# Reading substitutions in a minibinder against a DUF1659 protein

The target is a DUF1659 domain-containing protein from Bacillaceae.

Target sequence: MANELLTSSNLKLVFESGLDEKGNMTFKTKSFGNIKTDVTADQLMSVAQSLASLQQLTLSSVKRTDVSDVLENE

Starting binder sequence: MKEEKLIRLAKKLAKALGFYTARVDFNDDGTLTIFPIDKKGREAPDPLEPEIGDINEVMRRLKRAAEISKLYFKPQ

Structure prediction before any mutation:
């Protein structure tokens, strides 16, 4: 029976960066690694909003990137 | 001094994010740039750039961000 073990979590904040010449929104991503693996979505949003308050650009989305080991246990 | 307190809070936030310290630039456009610095002296590629506007508000935001980040980022 296989299981997943979450080993790494990174937080990515996506900010609106203004319009291009065609009027399409462009985006800028800032990445913050080393998040505890047991952090919930609510806790991540709290962190993201606190960090976004230190930016001039509007926060568009918050992303979590996880890496898990897939292990053959039990 | 409020500038010294801003620098101290910026360093506290950098430590909460897993860095060793930070460098703070006070920019002519009314912003600061906070460069987190690792133990090897390398500056992070994604600096923080708050508007100074209301200096007390910036200090409050830095303090809150540091407190929250300490809870959810792994310590170095």

Nothing was measured in the laboratory: every structure and effect below is a computational prediction.

## 1. P47G/P50I/F73S

The binder variant P47G/P50I/F73S underperformed the starting design in silico. Binder F73 had packed against target F32, G33, I35 and V47, whereas serine only grazed target N34, I35 and K36. G47 kept proline's backbone hydrogen bond to target K30, and I50 still lay against target L54. Removing a large ring from a mostly nonpolar patch was the likeliest cause, though it was not tested alone. The starting design remained the template.

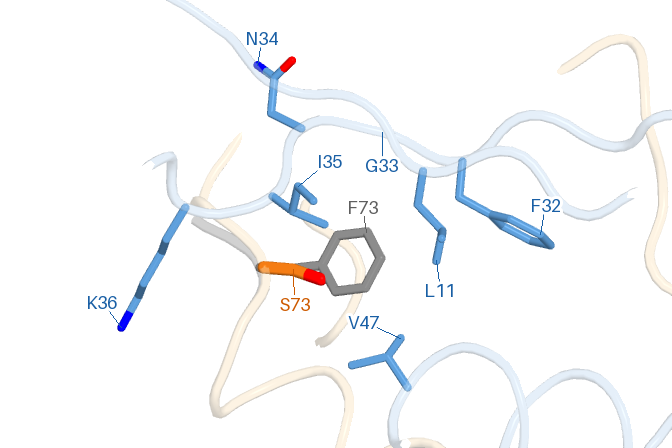
F73S, with the old side chain in gray, the new one in orange and target residues, including F32, I35 and V47, in blue. In every panel, a dashed line is a polar contact in that particular model; the text counts only contacts that most of the models share.

## 2. E49R/R61K/Q76F

The predicted effect of E49R/R61K/Q76F was negative, and the template was kept. In the binder's loop, R49 added contacts with target L54 and Q56. However, R61 in the second helix had hydrogen-bonded to the backbone of target S53, which K61 only brushed, and F76 lost glutamine's faint contact with target N34. Binder D46 and L48 also lost interactions with target S31 and F32, respectively. Arginine's gains may have come at the expense of the neighboring loop residues.

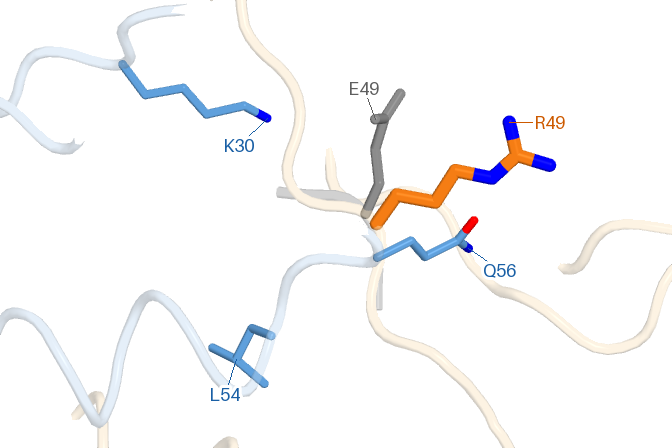
E49R with target K30, L54 and Q56.

## 3. D46E

D46E was predicted to be neutral and was not carried forward. Like aspartate, glutamate packed against target K30 and hydrogen-bonded to the backbone of target S31. This loop position apparently had room for an extra methylene but gained nothing from it.

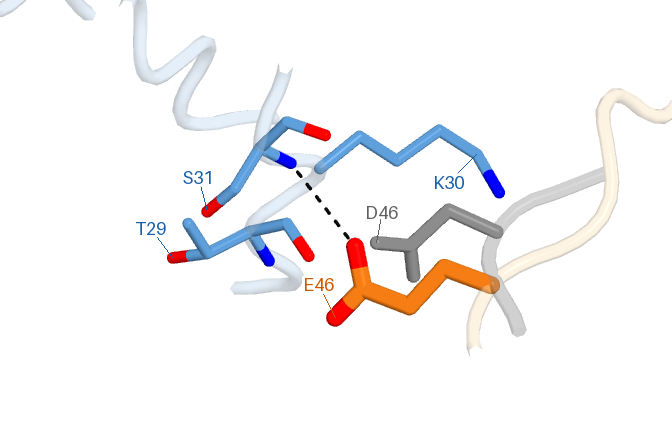
D46E beside target T29, K30 and S31.

## 4. L71V

With L71V, the prediction hardly moved, so the template stood. Near the end of the binder's second helix, both leucine and valine hydrogen-bonded to target K36 through the backbone. A bond of this kind can survive a change of side chain, which probably explained the tolerance.

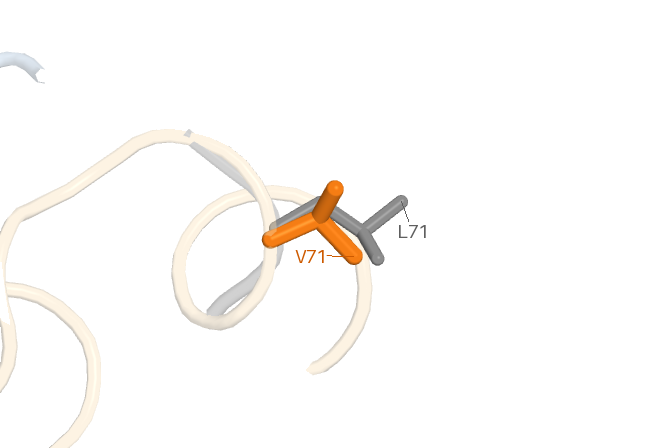
L71V, with no target residue near enough to be drawn.

## 5. R61Q/S69Y/Y72W

R61Q/S69Y/Y72W was predicted to be strongly deleterious and was dropped. No reliable complex emerged, so the new contacts were unknown. In the template, binder Y72 rested against target V39, Q43 and V47, S69 lay at the fringe of target V47 and L51, and R61 bonded to target S53. Two enlarged side chains on one helix may have crowded the target's helix, but the substitutions could not be separated.

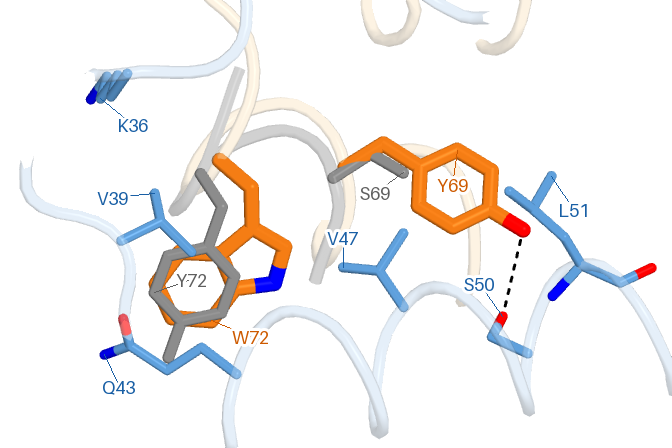
Y72W and S69Y with target V39, Q43, V47 and L51.

## 6. R61K/L71K/K74I

In silico, R61K/L71K/K74I matched the template without replacing it. K61 retained the hydrogen bond to the backbone of target S53, and K71 kept the backbone bond to target K36. I74 lost a bond to target N34 but preserved the backbone-to-backbone pairing with it, along with packing on target N34, I35 and K36. Isoleucine could plausibly stand in for the nonpolar stem of lysine here.

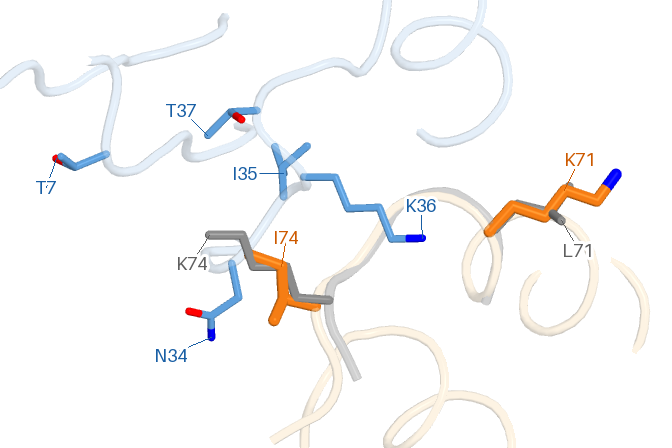
K74I and L71K with target N34, I35 and K36.

## 7. D46E/F73T/K74G

D46E/F73T/K74G underperformed badly in silico, gave no trustworthy binding mode and was discarded. Since D46E alone had been neutral, suspicion fell on binder positions 73 and 74. Threonine could hardly cover the patch that F73 occupied between target F32 and V47. Glycine removed the side chain lying along target N34 to K36 and may also have loosened the backbone pairing there.

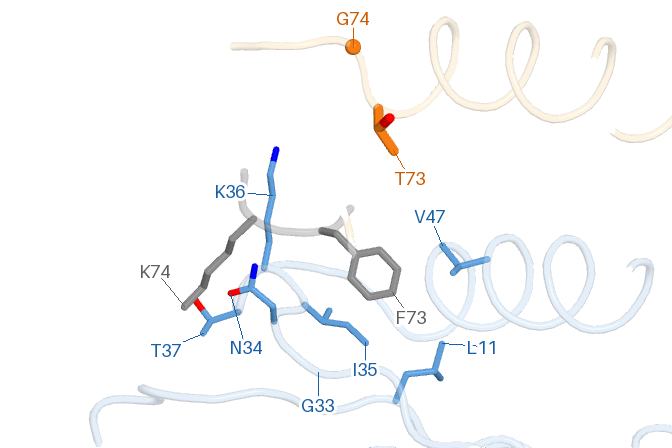
F73T and K74G, laid onto the template's pose, with target G33, N34, I35, K36 and V47.

## 8. F26W

F26W was predicted to be beneficial and became the template. Neither ring at this position in the binder's first strand made a lasting target contact, although binder R61 gained packing against target L54. The contacts did little to explain the result. The larger ring may have adjusted the binder's own packing.

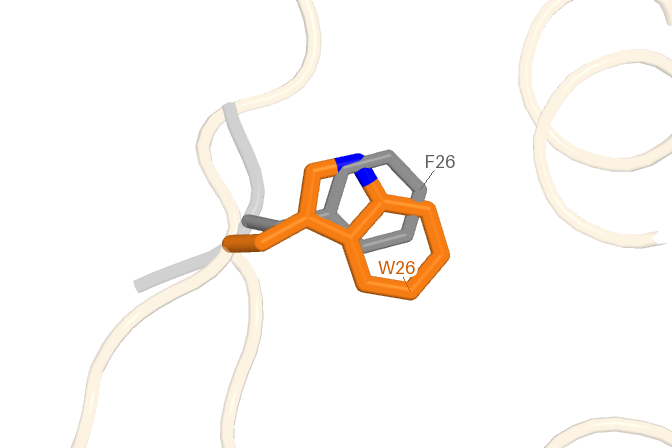
F26W, with no target residue within drawing range.

## 9. E51P/A65R/K74I

For E51P/A65R/K74I, the predicted effect was sharply negative, and the F26W template stayed. No dependable pose was obtained. K74 had been bonding to the backbone of target T7 in this template, but isoleucine's tolerance in variant 6 made the other substitutions likelier causes. Binder A65 sat against target S50, where arginine might not fit. Proline, replacing a glutamate that lay against target Q56, could have distorted the binder's loop.

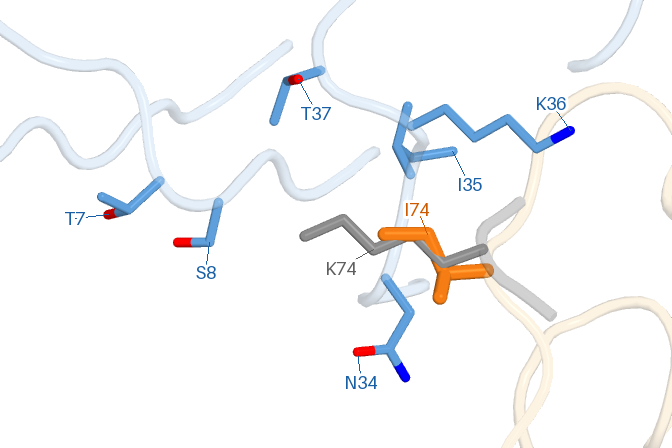
K74I with target T7, N34, I35 and K36.

## 10. Y72Q

Y72Q fell far below the template in silico and was not kept. Glutamine preserved tyrosine's backbone pairing with target K36 and still touched target V39, Q43 and V47, so the local contacts did not explain the drop. Farther away, binder E49 lost its backbone bonds to target L54 and Q56. A flexible, polar amide probably covered the two valines less well than a broad aromatic ring, even while reaching the same neighbors.

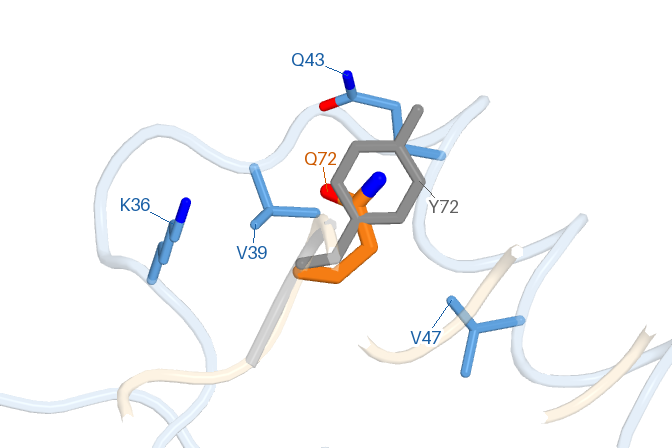
Y72Q with target K36, V39, Q43 and V47.

## 11. L13R/E51V/Y72H

L13R/E51V/Y72H was predicted to be highly deleterious, leaving the template unchanged. The complex was too uncertain for new contacts to be read. Binder L13 had lightly touched target L51 and L54, an unfavorable setting for a charge, and E51 had rested on target Q56. Histidine offered a smaller, more polar ring than Y72. That fitted the lesson of Y72Q, though any of the substitutions could have contributed.

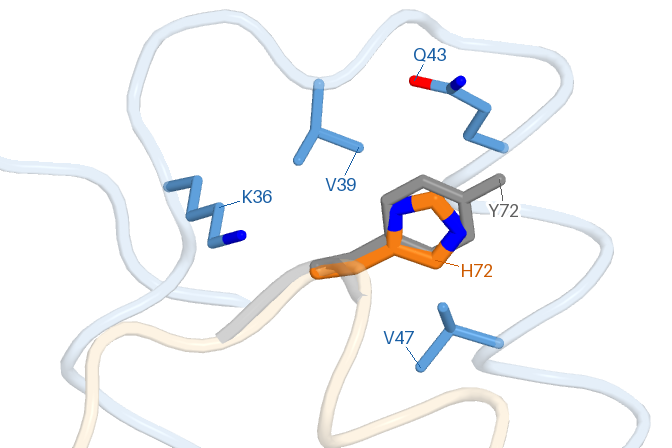
Y72H among target K36, V39, Q43 and V47.

## 12. L48Y/L62F/L71K

L48Y/L62F/L71K had a large negative predicted effect and was set aside. Y48 packed against target F32 and Q55, which leucine had only skimmed. F62 kept the contact with target L54, and K71 the backbone bond to target K36. Binder E49 and R61, however, lost contacts with target L54. As L71K had been tolerated before, the added aromatic bulk near that target leucine was the more plausible problem.

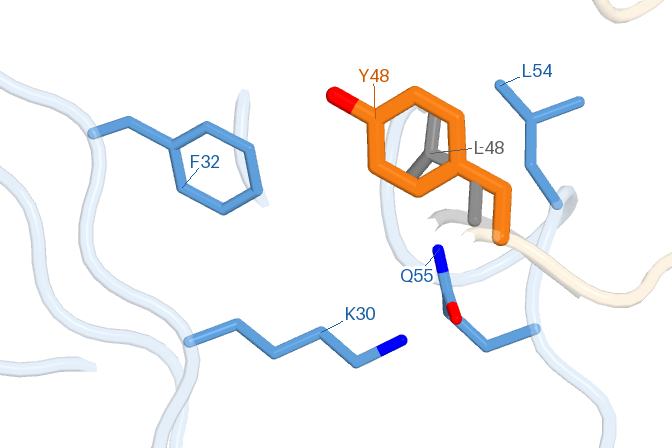
L48Y with target K30, F32, L54 and Q55.

## 13. E49N/E51K/K74Q

E49N/E51K/K74Q was predicted to be neutral and was not adopted. N49 kept the backbone bonds to target L54 and Q56 and added a side-chain bond to the latter. K51 packed on target Q56 despite its reversed charge. Q74 held the pairing with target N34 while trading a bond to the backbone of target T7 for one to target I35. These sites seemed to depend more on backbone placement than on charge.

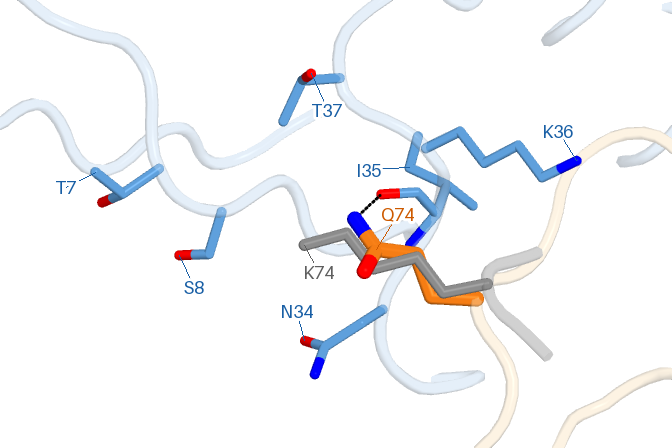
K74Q with target T7, N34, I35 and K36.

## 14. L17K/F19Y/M59L

The predicted effect of L17K/F19Y/M59L was negligible, so the template held. In the binder's first helix, L17 had packed against target F32 and L51, whereas lysine made only glancing contact with target F32 and N34. Binder positions 19 and 59 had no persistent target contact before or after. New packing by binder L48 on target Q55 and F73 on target N34 may have offset the loss.

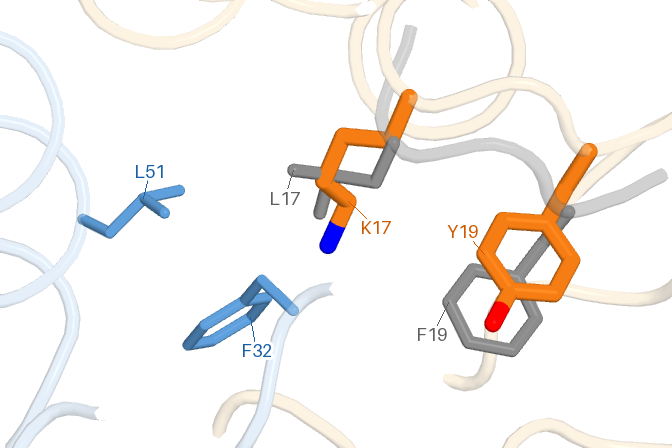
L17K and F19Y with target F32 and L51.

## 15. D46V/P47S/R61K

D46V/P47S/R61K performed on a par with the template in silico and was not taken further. V46 packed against target F32 as well as K30, which aspartate had already touched, and S47 preserved the backbone bond to target K30. K61 stayed against target S53 and L54 but lacked arginine's hydrogen bond. Neither an acid at binder position 46 nor a proline at 47 appeared essential.

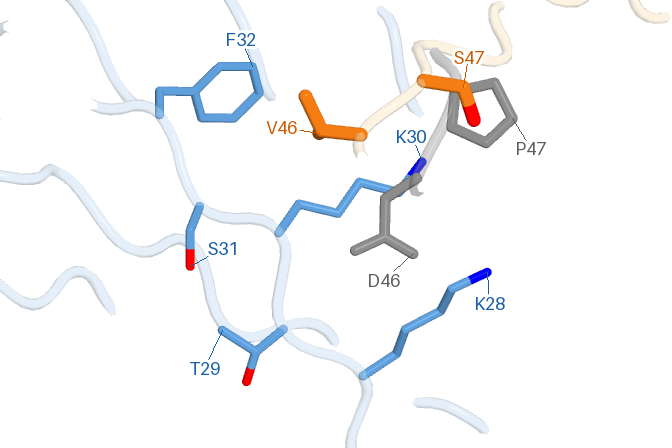
D46V and P47S beside target K30, S31 and F32.

## 16. L17R/D46N/R61K

L17R/D46N/R61K outperformed the template in silico and replaced it. R17 gave up leucine's contact with target L51 but kept that with F32, and its backbone formed a hydrogen bond to target N34. N46 still packed on target K30, while K61 reproduced arginine's contacts with target S53 and L54. Arginine's long stem and flat guanidinium group can suit an aromatic neighbor, making L17R a plausible contributor, but no variant isolated it.

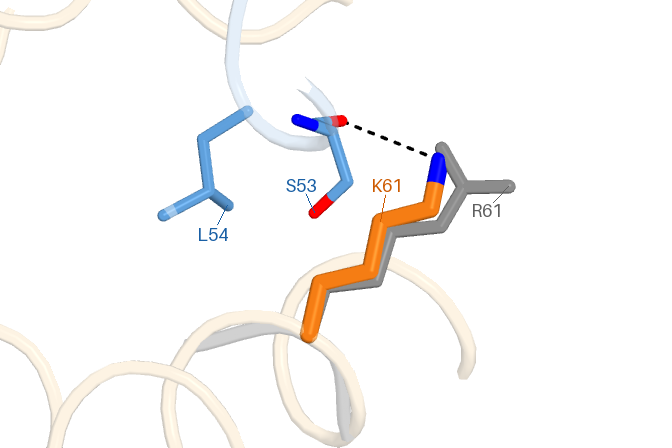
R61K with target S53 and L54.

## 17. E3R/L32A/S69A

The predicted effect of E3R/L32A/S69A was positive, and this variant became the template. None of these binder positions held a stable target contact before or after. Elsewhere, binder N46 gained a hydrogen bond to the backbone of target S31, and binder E49 formed a salt bridge with target K30. The benefit was presumably indirect. Alanine favors helices more than serine does, for example, but no single substitution could be credited.

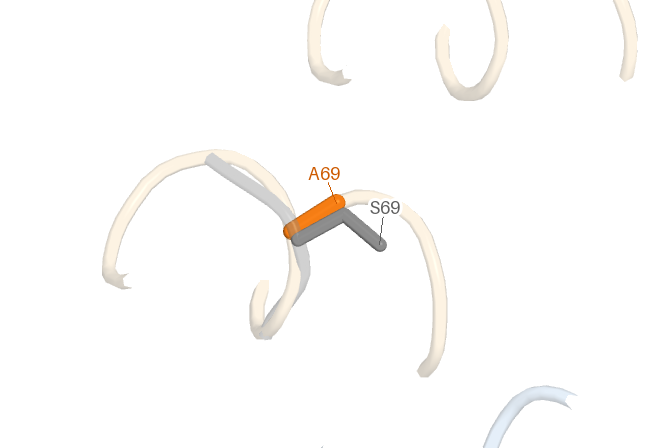
S69A, with no target residue close enough to show.

## 18. R17H

R17H was predicted to be severely deleterious, and arginine was retained. Histidine packed against target L51 but lost the contact with target F32 and the backbone bond to target N34. The bond from binder N46 to target S31 and the salt bridge from binder E49 to target K30 also disappeared. Since leucine and lysine had been workable here without the N34 bond, the rigid, polar ring may simply have fitted poorly and shifted the interface.

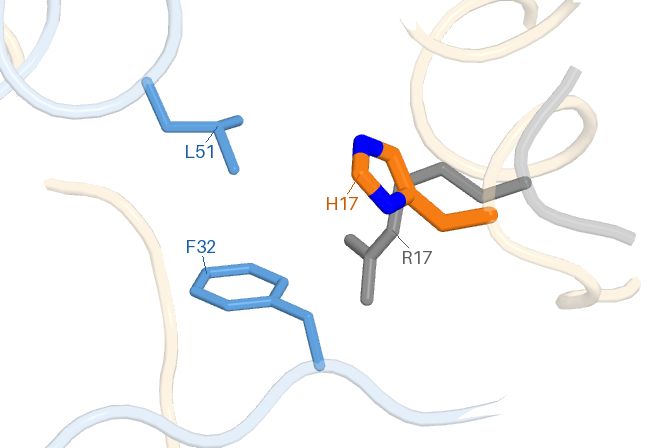
R17H with target F32 and L51.

## The resulting design

Variant 17 was the best overall, carrying E3R/L17R/F26W/L32A/D46N/R61K/S69A. It far outperformed the starting design in silico, and its interface was predicted with confidence.

Final binder sequence: MKREKLIRLAKKLAKARGFYTARVDWNDDGTATIFPIDKKGREAPNPLEPEIGDINEVMRKLKRAAEIAKLYFKPQ

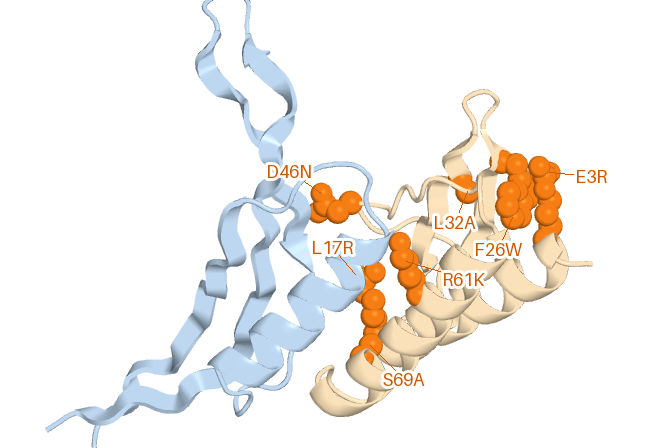
The final complex, with the target in pale blue, the binder in pale orange and side chains that differ from the start as orange spheres.

## What the predictions favored for this target

The predictions favored an aromatic pair on the binder: Y72 against target V39, Q43 and V47, and F73 against target F32 to I35 and V47. Every variant altering either underperformed, though only Y72Q was tested alone. Around them, the backbones of binder 71, 72 and 74 bonded to target N34 and K36. Positions 71 and 74 accepted varied side chains, although the variant with glycine at 74 fared poorly.

Along the target's helix, the preferred designs kept nonpolar binder residues of modest size: I68 against target V47, A65 against S50, and P50 and L62 against L54. Lysine or arginine at binder 61 reached target S53. Beside the target's strand, the best design placed R17 and L48 on target F32, N46 at target S31 and E49 opposite target K30, with positions 46, 47 and 49 tolerating alternatives.

The clearest things to avoid were glutamine at binder 72 and histidine at 17. Combined substitutions also cautioned against small polar residues at 73, extra bulk at 48, 62, 65 or 69, a charge at 13 and proline at 51. Positions away from the interface deserved attention too, since two of the three predicted gains came from residues with no lasting target contact.